# Shaping a nanobody interface with ClpS

The target was ClpS, the ATP-dependent Clp protease adapter protein.

Target sequence: MSKKNDWLDFDQLAEDKVRDALKPPSMYKVMLMNDDYTPMEFVIDVLQKFFSYDVERATQLMLTVHYRGKAICGIFTAEVAETKVAMVNEYARENEHPLLCTLEKA

Starting nanobody, numbered sequentially along the chain: EVQLVESGGGLVQAGGSLRLSCAASGFSISNSFMGWYRQAPGKQRVVVASIFLGDVTYYPDSVKGRFTISRDNAKNTVYLQMNSLKPEDTAVYYCAKLERLGGDADHWGQGTQVTVSS

Folding the sequences together gives this model.
């Protein structure tokens, strides 16, 4: 930091950090989207592997994707949601499935 | 070859009950997604029940509490118990096997007519 770091608006930076700490973090829905090619069993595997659902809950969420077009798999902070989306999509492509995981601000 | 054969349809008075059967061959129902669908005249085919491994089931609100899907793995047969039937339940009922996340079911039976008179 330069001498008199505050000419870089240090007081404003400190105030911004305090304001950020006082507001709730932005939360994001992590979602799976329907497609006509991904096997149902693969979706259950994804839900168990990356979202820690047991088979019953994973199956219900998969059926929600099938019948409703999409399902919310969880709600996370931005960094966690982005990581979940990236990992699921990478896993799907490694297994040659078009399954799409996306996020949406809650 | 996957085959699905529905039976048990017919004419029934409102308030009555029917049990539909779907005899499956060419695969095991025990590790398959199975469903019952219906199609009323001039309408799209819609789900009324689904079942998967264990007893995980799905029902739309229109039949929840009145319809019950079940299976007998030893007979490789899926059932639909329909209670408190209403005239609006009149339709052709189809058994289906599902494999892919979306789209139509992968295999369909020929259907069985259910007619509910008032």
């Amino acid at each position: 930091m330069s001498k008199k770091n505050d000419w870089l608006d240090f007081d404003q930076l400190a105030e911004d950090k305090v304001r950020d700490a006082l507001k709730p973090p932005s939360m994001y829905k992590v979602m799976l989207m329907n497609d006509d090619y991904t096997p149902m069993e693969f979706v259950i595997d994804v839900l168990q592997k990356f979202f820690s659902y047991d088979v019953e809950r994973a199956t219900q969420l998969m059926l929600t994707v099938h019948y409703r077009g999409k399902a919310i798999c969880g709600i996370f902070t931005a960094e966690v949601a982005e990581t979940k989306v990236a990992m699921v999509n990478e896993y799907a492509r490694e297994n040659e499935h078009p399954l799409l995981c996306t996020l949406e601000k809650a | 070859e996957v085959q699905l054969v529905e039976s048990g349809g017919g004419l029934v008075q409102a308030g009555g009950s029917l049990r539909l059967s779907c005899a499956a061959s060419g695969f095991s129902i025990s590790n398959s997604f199975m469903g019952w669908y219906r199609q009323a005249p001039g309408k799209q085919r819609v789900v009324v029940a689904s079942i998967f491994l264990g007893d995980v089931t799905y029902y739309p609100d229109s039949v929840k509490g009145r319809f019950t899907i079940s299976r007998d793995n030893a007979k490789n047969t899926v059932y639909l118990q329909m209670n408190s039937l209403k005239p609006e339940d009149t339709a052709v009922y189809y058994c289906a096997k599902l494999e892919r996340l979306g789209g139509d079911a992968d295999h369909w039976g020929q259907g069985t007519q259910v007619t509910v008179s008032s």

Every structure here was modeled, and every verdict on binding is a prediction from those models, not a measurement.

## CDR3 and the target loop from N34 to P39

The first variant was T57Q/R100I/G102D. In the binder, T57 had no lasting contact, R100 lay against target Y37, and the G102 backbone hydrogen-bonded to target N34 and D35. I read the prediction as a large loss for binding. No reliable pose emerged to explain it, and the starting design remained the template, the best design so far.

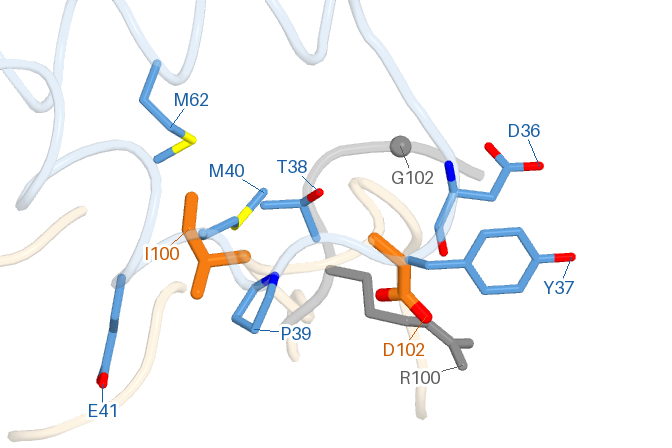
R100I/G102D laid onto the template's pose near target D36, Y37 and M40, with old side chains gray, new ones orange and target residues blue. Throughout, dashed lines are the polar contacts of just the one model drawn; a bond that most other predictions lack is treated as absent in the text.

R100G removed only the side chain that rested on target Y37. This made predicted binding weaker. The glycine merely grazed target D36, T38, M40 and H66, suggesting that a side chain reaching the tyrosine was useful.

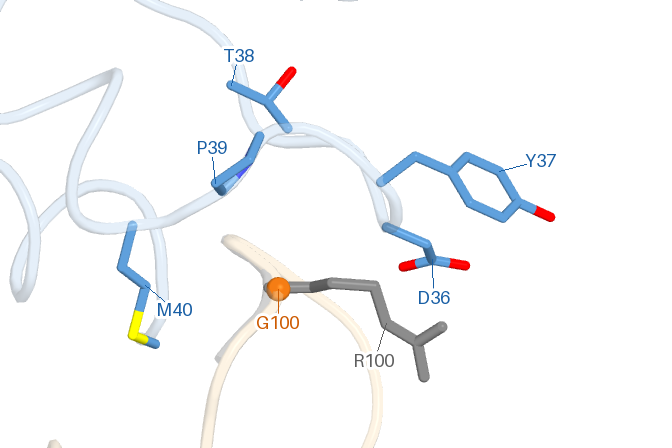
R100G beside target D36, Y37 and T38.

R100I/G102R/G103P changed the Y37 contact again, along with the glycines whose backbones bonded to target N34, D35 and D36. Think of it as a severe downgrade to modeled binding. The binder could not be placed reliably, leaving the responsible replacement unknown.

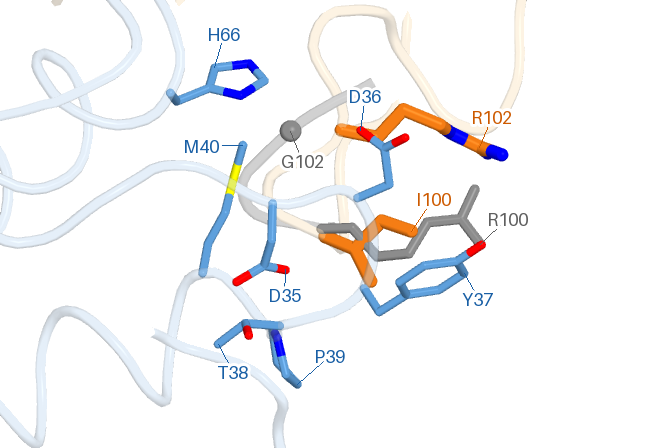
R100I/G102R near target D35, D36, Y37 and H66.

Next came L98I/E99N/L101Q. Binder L98 had touched target M40 and H66, and E99 had bonded to M40, backbone to backbone. L101 had occupied a pocket formed by target N34, T38, V43, M62 and V65. With these replacements, affinity was expected to fall sharply. There was no dependable pose, so the contacts offered no explanation.

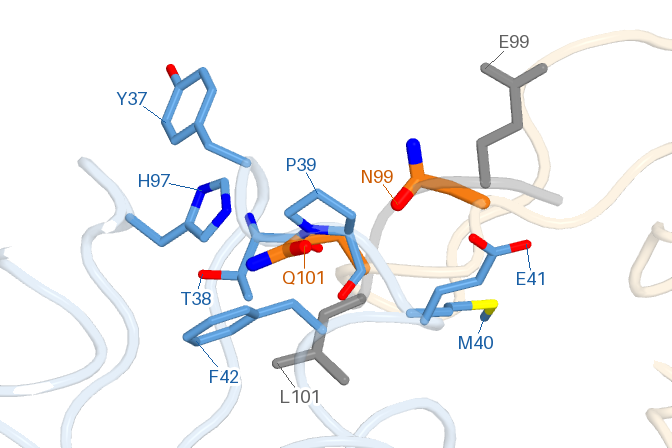
E99N/L101Q laid onto the template's pose near target T38, P39 and M40.

G102Y put an aromatic ring on the residue whose backbone bonded to target N34 and D35. Its predicted annotation was strongly affinity-reducing. The model found no convincing arrangement. Perhaps the loop needed glycine's small size or its unusual range of backbone angles.

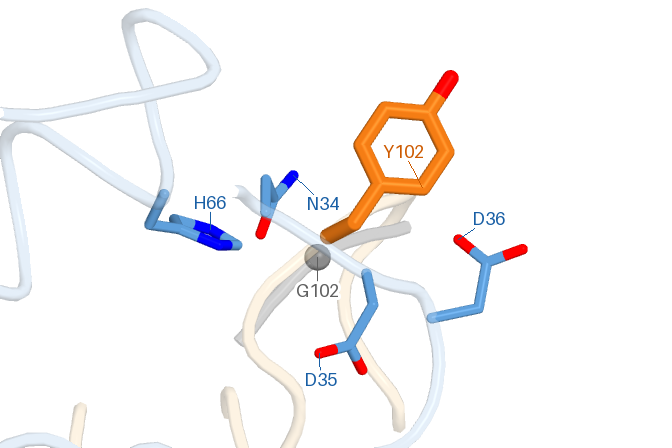
G102Y beside target N34, D35, D36 and H66.

## CDR2, CDR3 and the target helices

G54A/R100K/A105P replaced the arginine on target Y37 and two binder residues without steady contacts. As I see it, this was a large predicted gain for binding, and it became the template. K100 kept the Y37 contact, A54 met target E56, and binder L53 now reached target I44 and V55. Alanine and proline restrict backbone motion and may have steadied their loops, but no replacement could be credited alone.

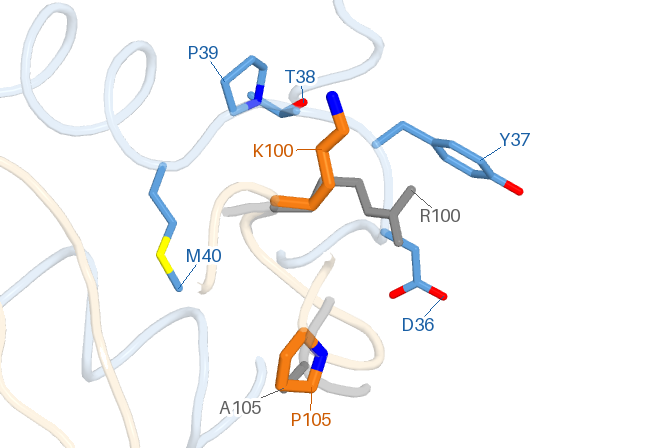
R100K/A105P with target Y37 and its neighbors.

F52S/A54L/L101F altered the pocket leucine, the alanine on target E56, and a ring that lay across target M40, T59, M62 and L63. It made predicted binding much weaker. F101 stayed in the pocket and reached target L99, but S52 scarcely met target T59. L54 touched target V55, while binder L53 lost I44 and V55. Disturbed CDR2 packing may have contributed.

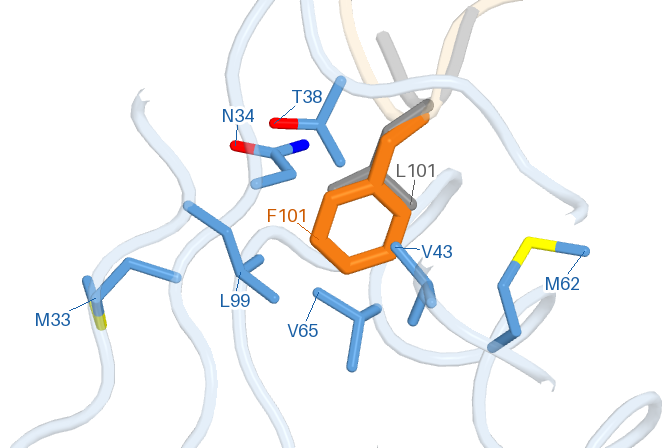
L101F among target N34, V43, M62, V65 and L99.

F33T/F52Y/G103E changed that same ring, another against target M40, E41 and I44, and the glycine bonded to target D36. Consider it a major downgrade to predicted binding. Y52 added a hydrogen bond to target Y67, but binder S50 lost its own. T33 retained only M40, and E103 lost the D36 bond, possibly through repulsion between acidic side chains.

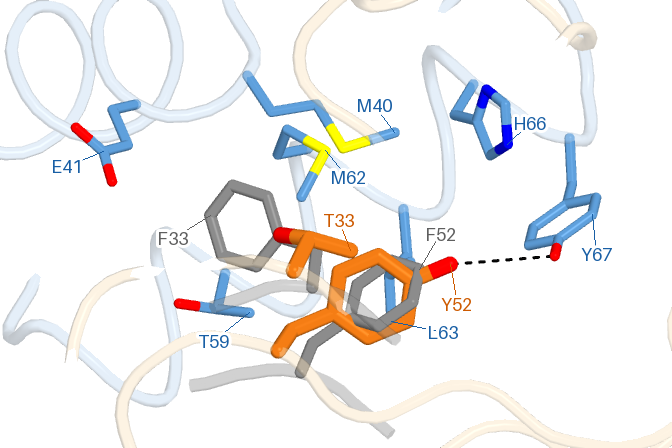
F33T/F52Y near target M40, E41, T59 and Y67.

## CDR1

I29V/S30R/S32A involved binder residues with no persistent target contact. Under these replacements, affinity was predicted to stay about the same, and the template was kept. The new side chains found no partners either, probably because they lay too far from ClpS.

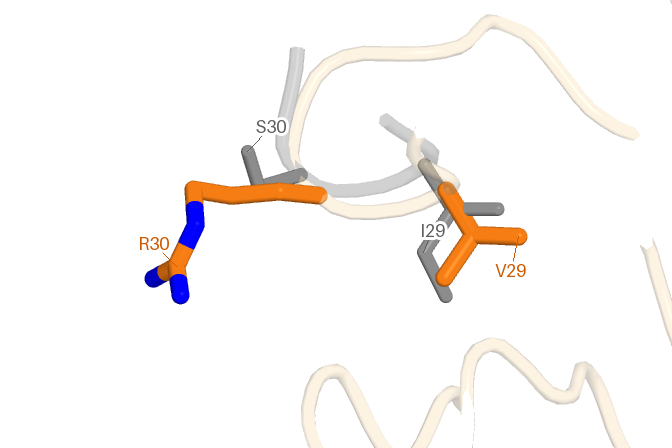
I29V/S30R, with no target residue close enough to draw.

S32A alone removed the hydroxyl from one of those noncontacting residues. The computed annotation was roughly affinity-neutral, and it was not carried forward. Alanine also stayed clear of the target, suggesting that the hydroxyl mattered little.

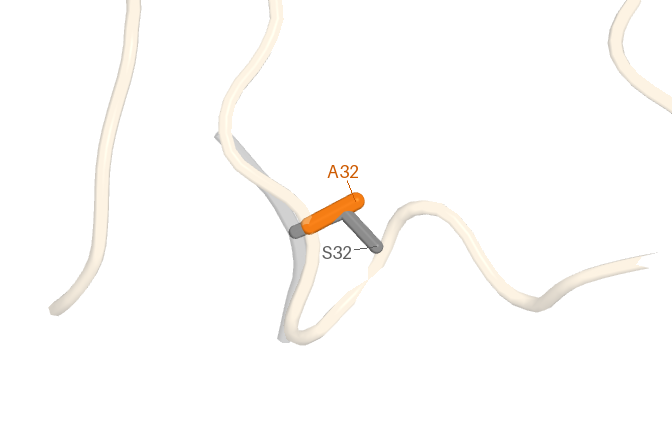
S32A, with no target residue close enough to draw.

## The helix around T59 and the neighboring pocket

F52L/V56S/L101F replaced the CDR2 ring, the pocket leucine, and a valine touching target E56, T59, Q60 and L63. To my eye, the prediction was a heavy loss for binding. Without a trustworthy pose, the effects of trimming CDR2 and enlarging the pocket residue could not be separated.

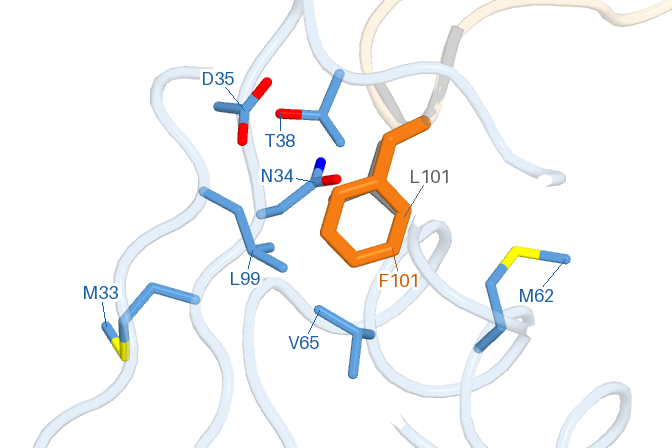
L101F near target M33, T38, M62 and V65.

F52D put an acid where the ring had met target M40, T59, M62 and L63. It made modeled binding far weaker. D52 hydrogen-bonded to T59, but binder L53 lost target I44 and V55, and A54 lost target E56. A charge was probably costly beside this largely nonpolar patch, which could do little to replace its surrounding water.

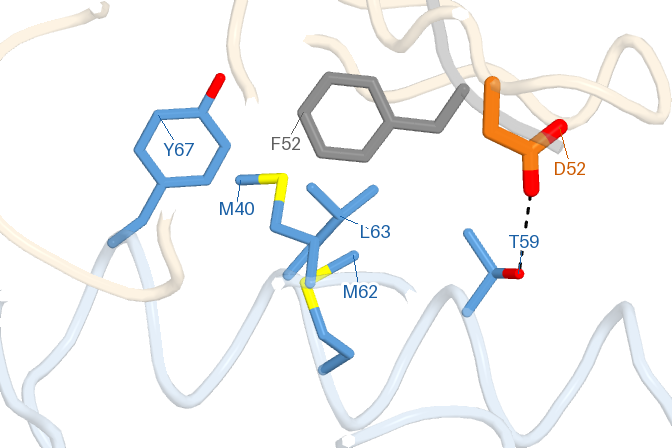
F52D beside target M40, T59, M62 and L63.

G102Y returned on the newer template, where the glycine still bonded to target N34 and D35. Think of it as another steep downgrade to predicted binding. Again no reliable pose appeared, suggesting that the template's replacements had not made room for tyrosine.

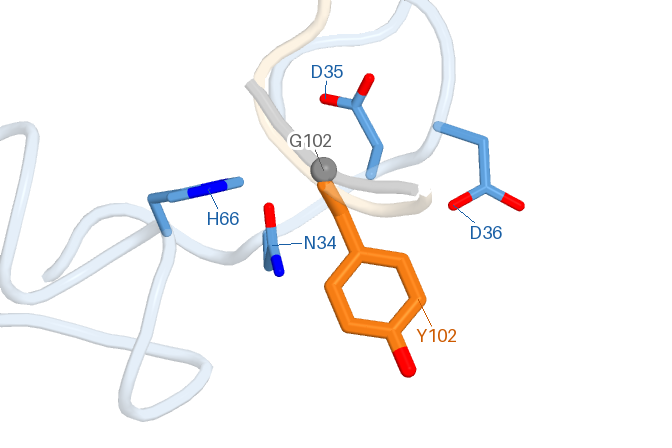
G102Y with target N34, D35, D36 and H66.

L101R replaced the leucine that filled the pocket and made backbone hydrogen bonds to target T38 and H66. With arginine there, affinity was expected to drop greatly. The pose shifted, leaving R101 against target P39 without those bonds. Binder Y58 gained target L63 and R68, but L53 and L98 lost packing contacts. The pocket probably could not accommodate such a long, charged side chain.

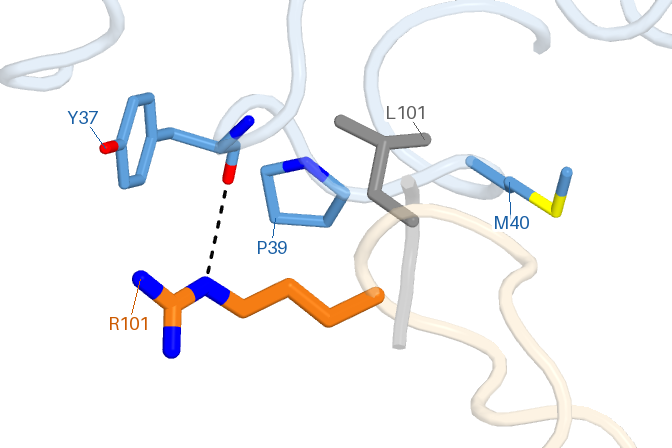
L101R near target Y37, P39 and M40, with the old binder laid onto the new pose.

F52G removed the entire side chain lying on target M40, T59, M62 and L63. I read this as a predicted gain for binding, and it became the template. G52 only brushed T59, while binder S50 gained packing against target Y67. Those contacts did not fully explain the gain. Glycine may have let CDR2 settle without introducing a polar side chain, as aspartate and serine had.

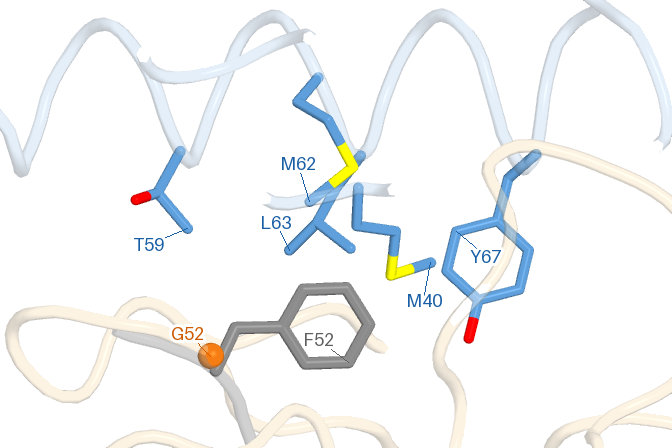
F52G beside target M40, T59, L63 and Y67.

## The loops facing D35, D36 and E56

A54G/K100G/G103K changed the binder residues contacting target E56, Y37 and D36, respectively. It made predicted binding much weaker. G54 left E56, G100 left Y37, and K103 lost the backbone bond to D36 despite its complementary charge. The earlier R100G result suggested that position 100 explained part of the cost.

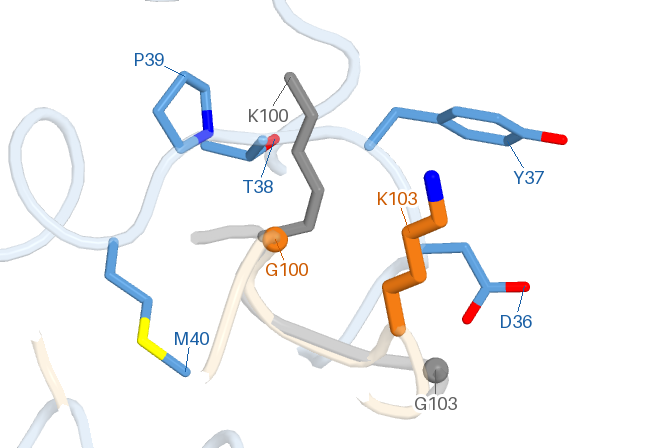
K100G/G103K near target D36, Y37 and T38.

In L53I/A54G/G102R, the original leucine had touched target I44, V55 and T59, the alanine E56, and the glycine N34 and D35. Regard it as a large downgrade to computed binding. R102 kept its backbone bonds and formed a salt bridge with target D36, but binder G103 lost its bond there. I53 packed only against V55, with a backbone bond to T59, and G54 hardly reached E56. The new interactions apparently could not offset the losses.

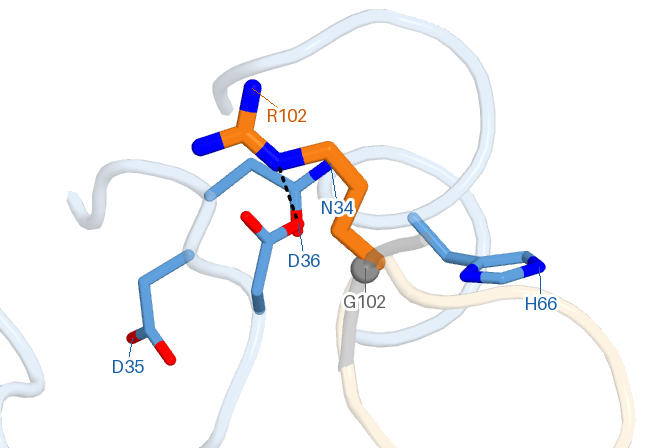
G102R beside target N34, D35 and D36.

L101T placed a smaller, polar residue where leucine had touched target N34, T38, V43, M62 and V65. Affinity was predicted to hold roughly steady, and the template stayed. T101 lost V65 but remained in the pocket and hydrogen-bonded to the backbone of target D35. Binder G102 lost its N34 bond, while F33 gained target I44, T59 and L63. These exchanges plausibly balanced out.

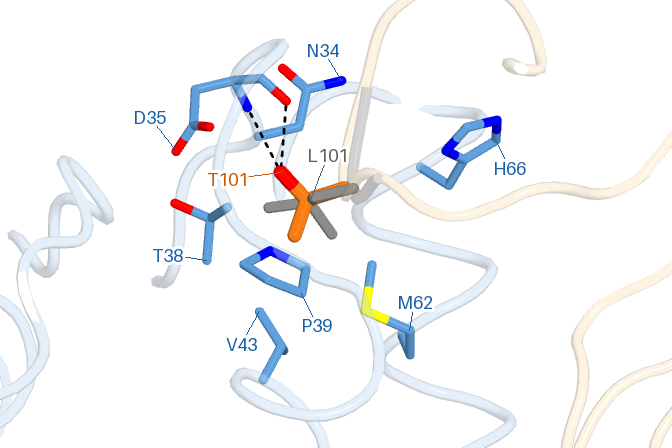
L101T among target D35, T38, V43 and M62.

E99R/K100I/G102P changed the binder residues bonded to target M40, resting on Y37, and bonded to N34 and D35, respectively. The predicted annotation was strongly affinity-reducing. No credible pose was obtained. Proline lacks a backbone NH and may have disrupted the loop's bonding, though its effect was not isolated.

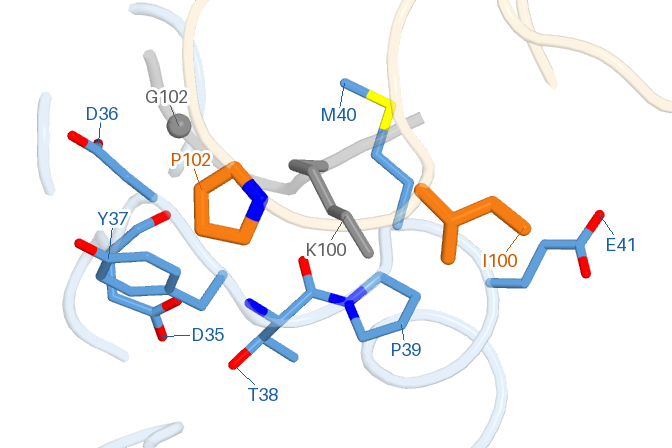
K100I/G102P laid onto the template's pose near target D35, D36 and Y37.

## The whole interface

The best design carried F52G/G54A/R100K/A105P. It had a confidently modeled interface and was predicted to bind far better than the starting nanobody.

Final sequence: EVQLVESGGGLVQAGGSLRLSCAASGFSISNSFMGWYRQAPGKQRVVVASIGLADVTYYPDSVKGRFTISRDNAKNTVYLQMNSLKPEDTAVYYCAKLEKLGGDPDHWGQGTQVTVSS

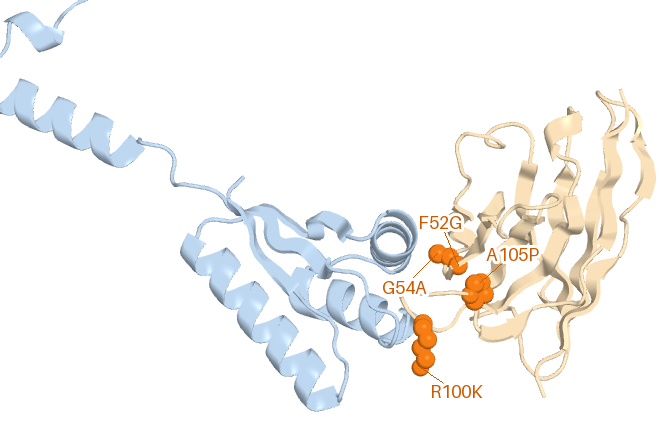
The final complex, with ClpS pale blue, the binder pale orange and side chains that differ from the start as orange spheres.

The predictions favored a CDR3 whose backbone, at positions 99 and 101 to 103, hydrogen-bonded to target N34, D35, D36, T38, M40 and H66. Position 101 suited a modestly sized pocket residue, leucine or threonine, and position 100 a long side chain, lysine or arginine, against target Y37. Glycine was preferred at 102 and seemingly at 103, although 103 was never changed alone.

On the target helices, the favored binder had glycine at 52, leucine at 53, alanine at 54 and valine at 56, giving compact, nonpolar packing around target V55, E56 and T59. Binder F33 and L98 covered target M40, while V47, S50 and Y58 met target Y67. The replacements tried at binder positions 29, 30 and 32 made little difference.

The predictions argued most directly against aspartate at 52, glycine at 100, arginine at 101 and tyrosine at 102. They also cautioned against adding a hydrogen bond or salt bridge at the expense of neighboring packing and backbone contacts.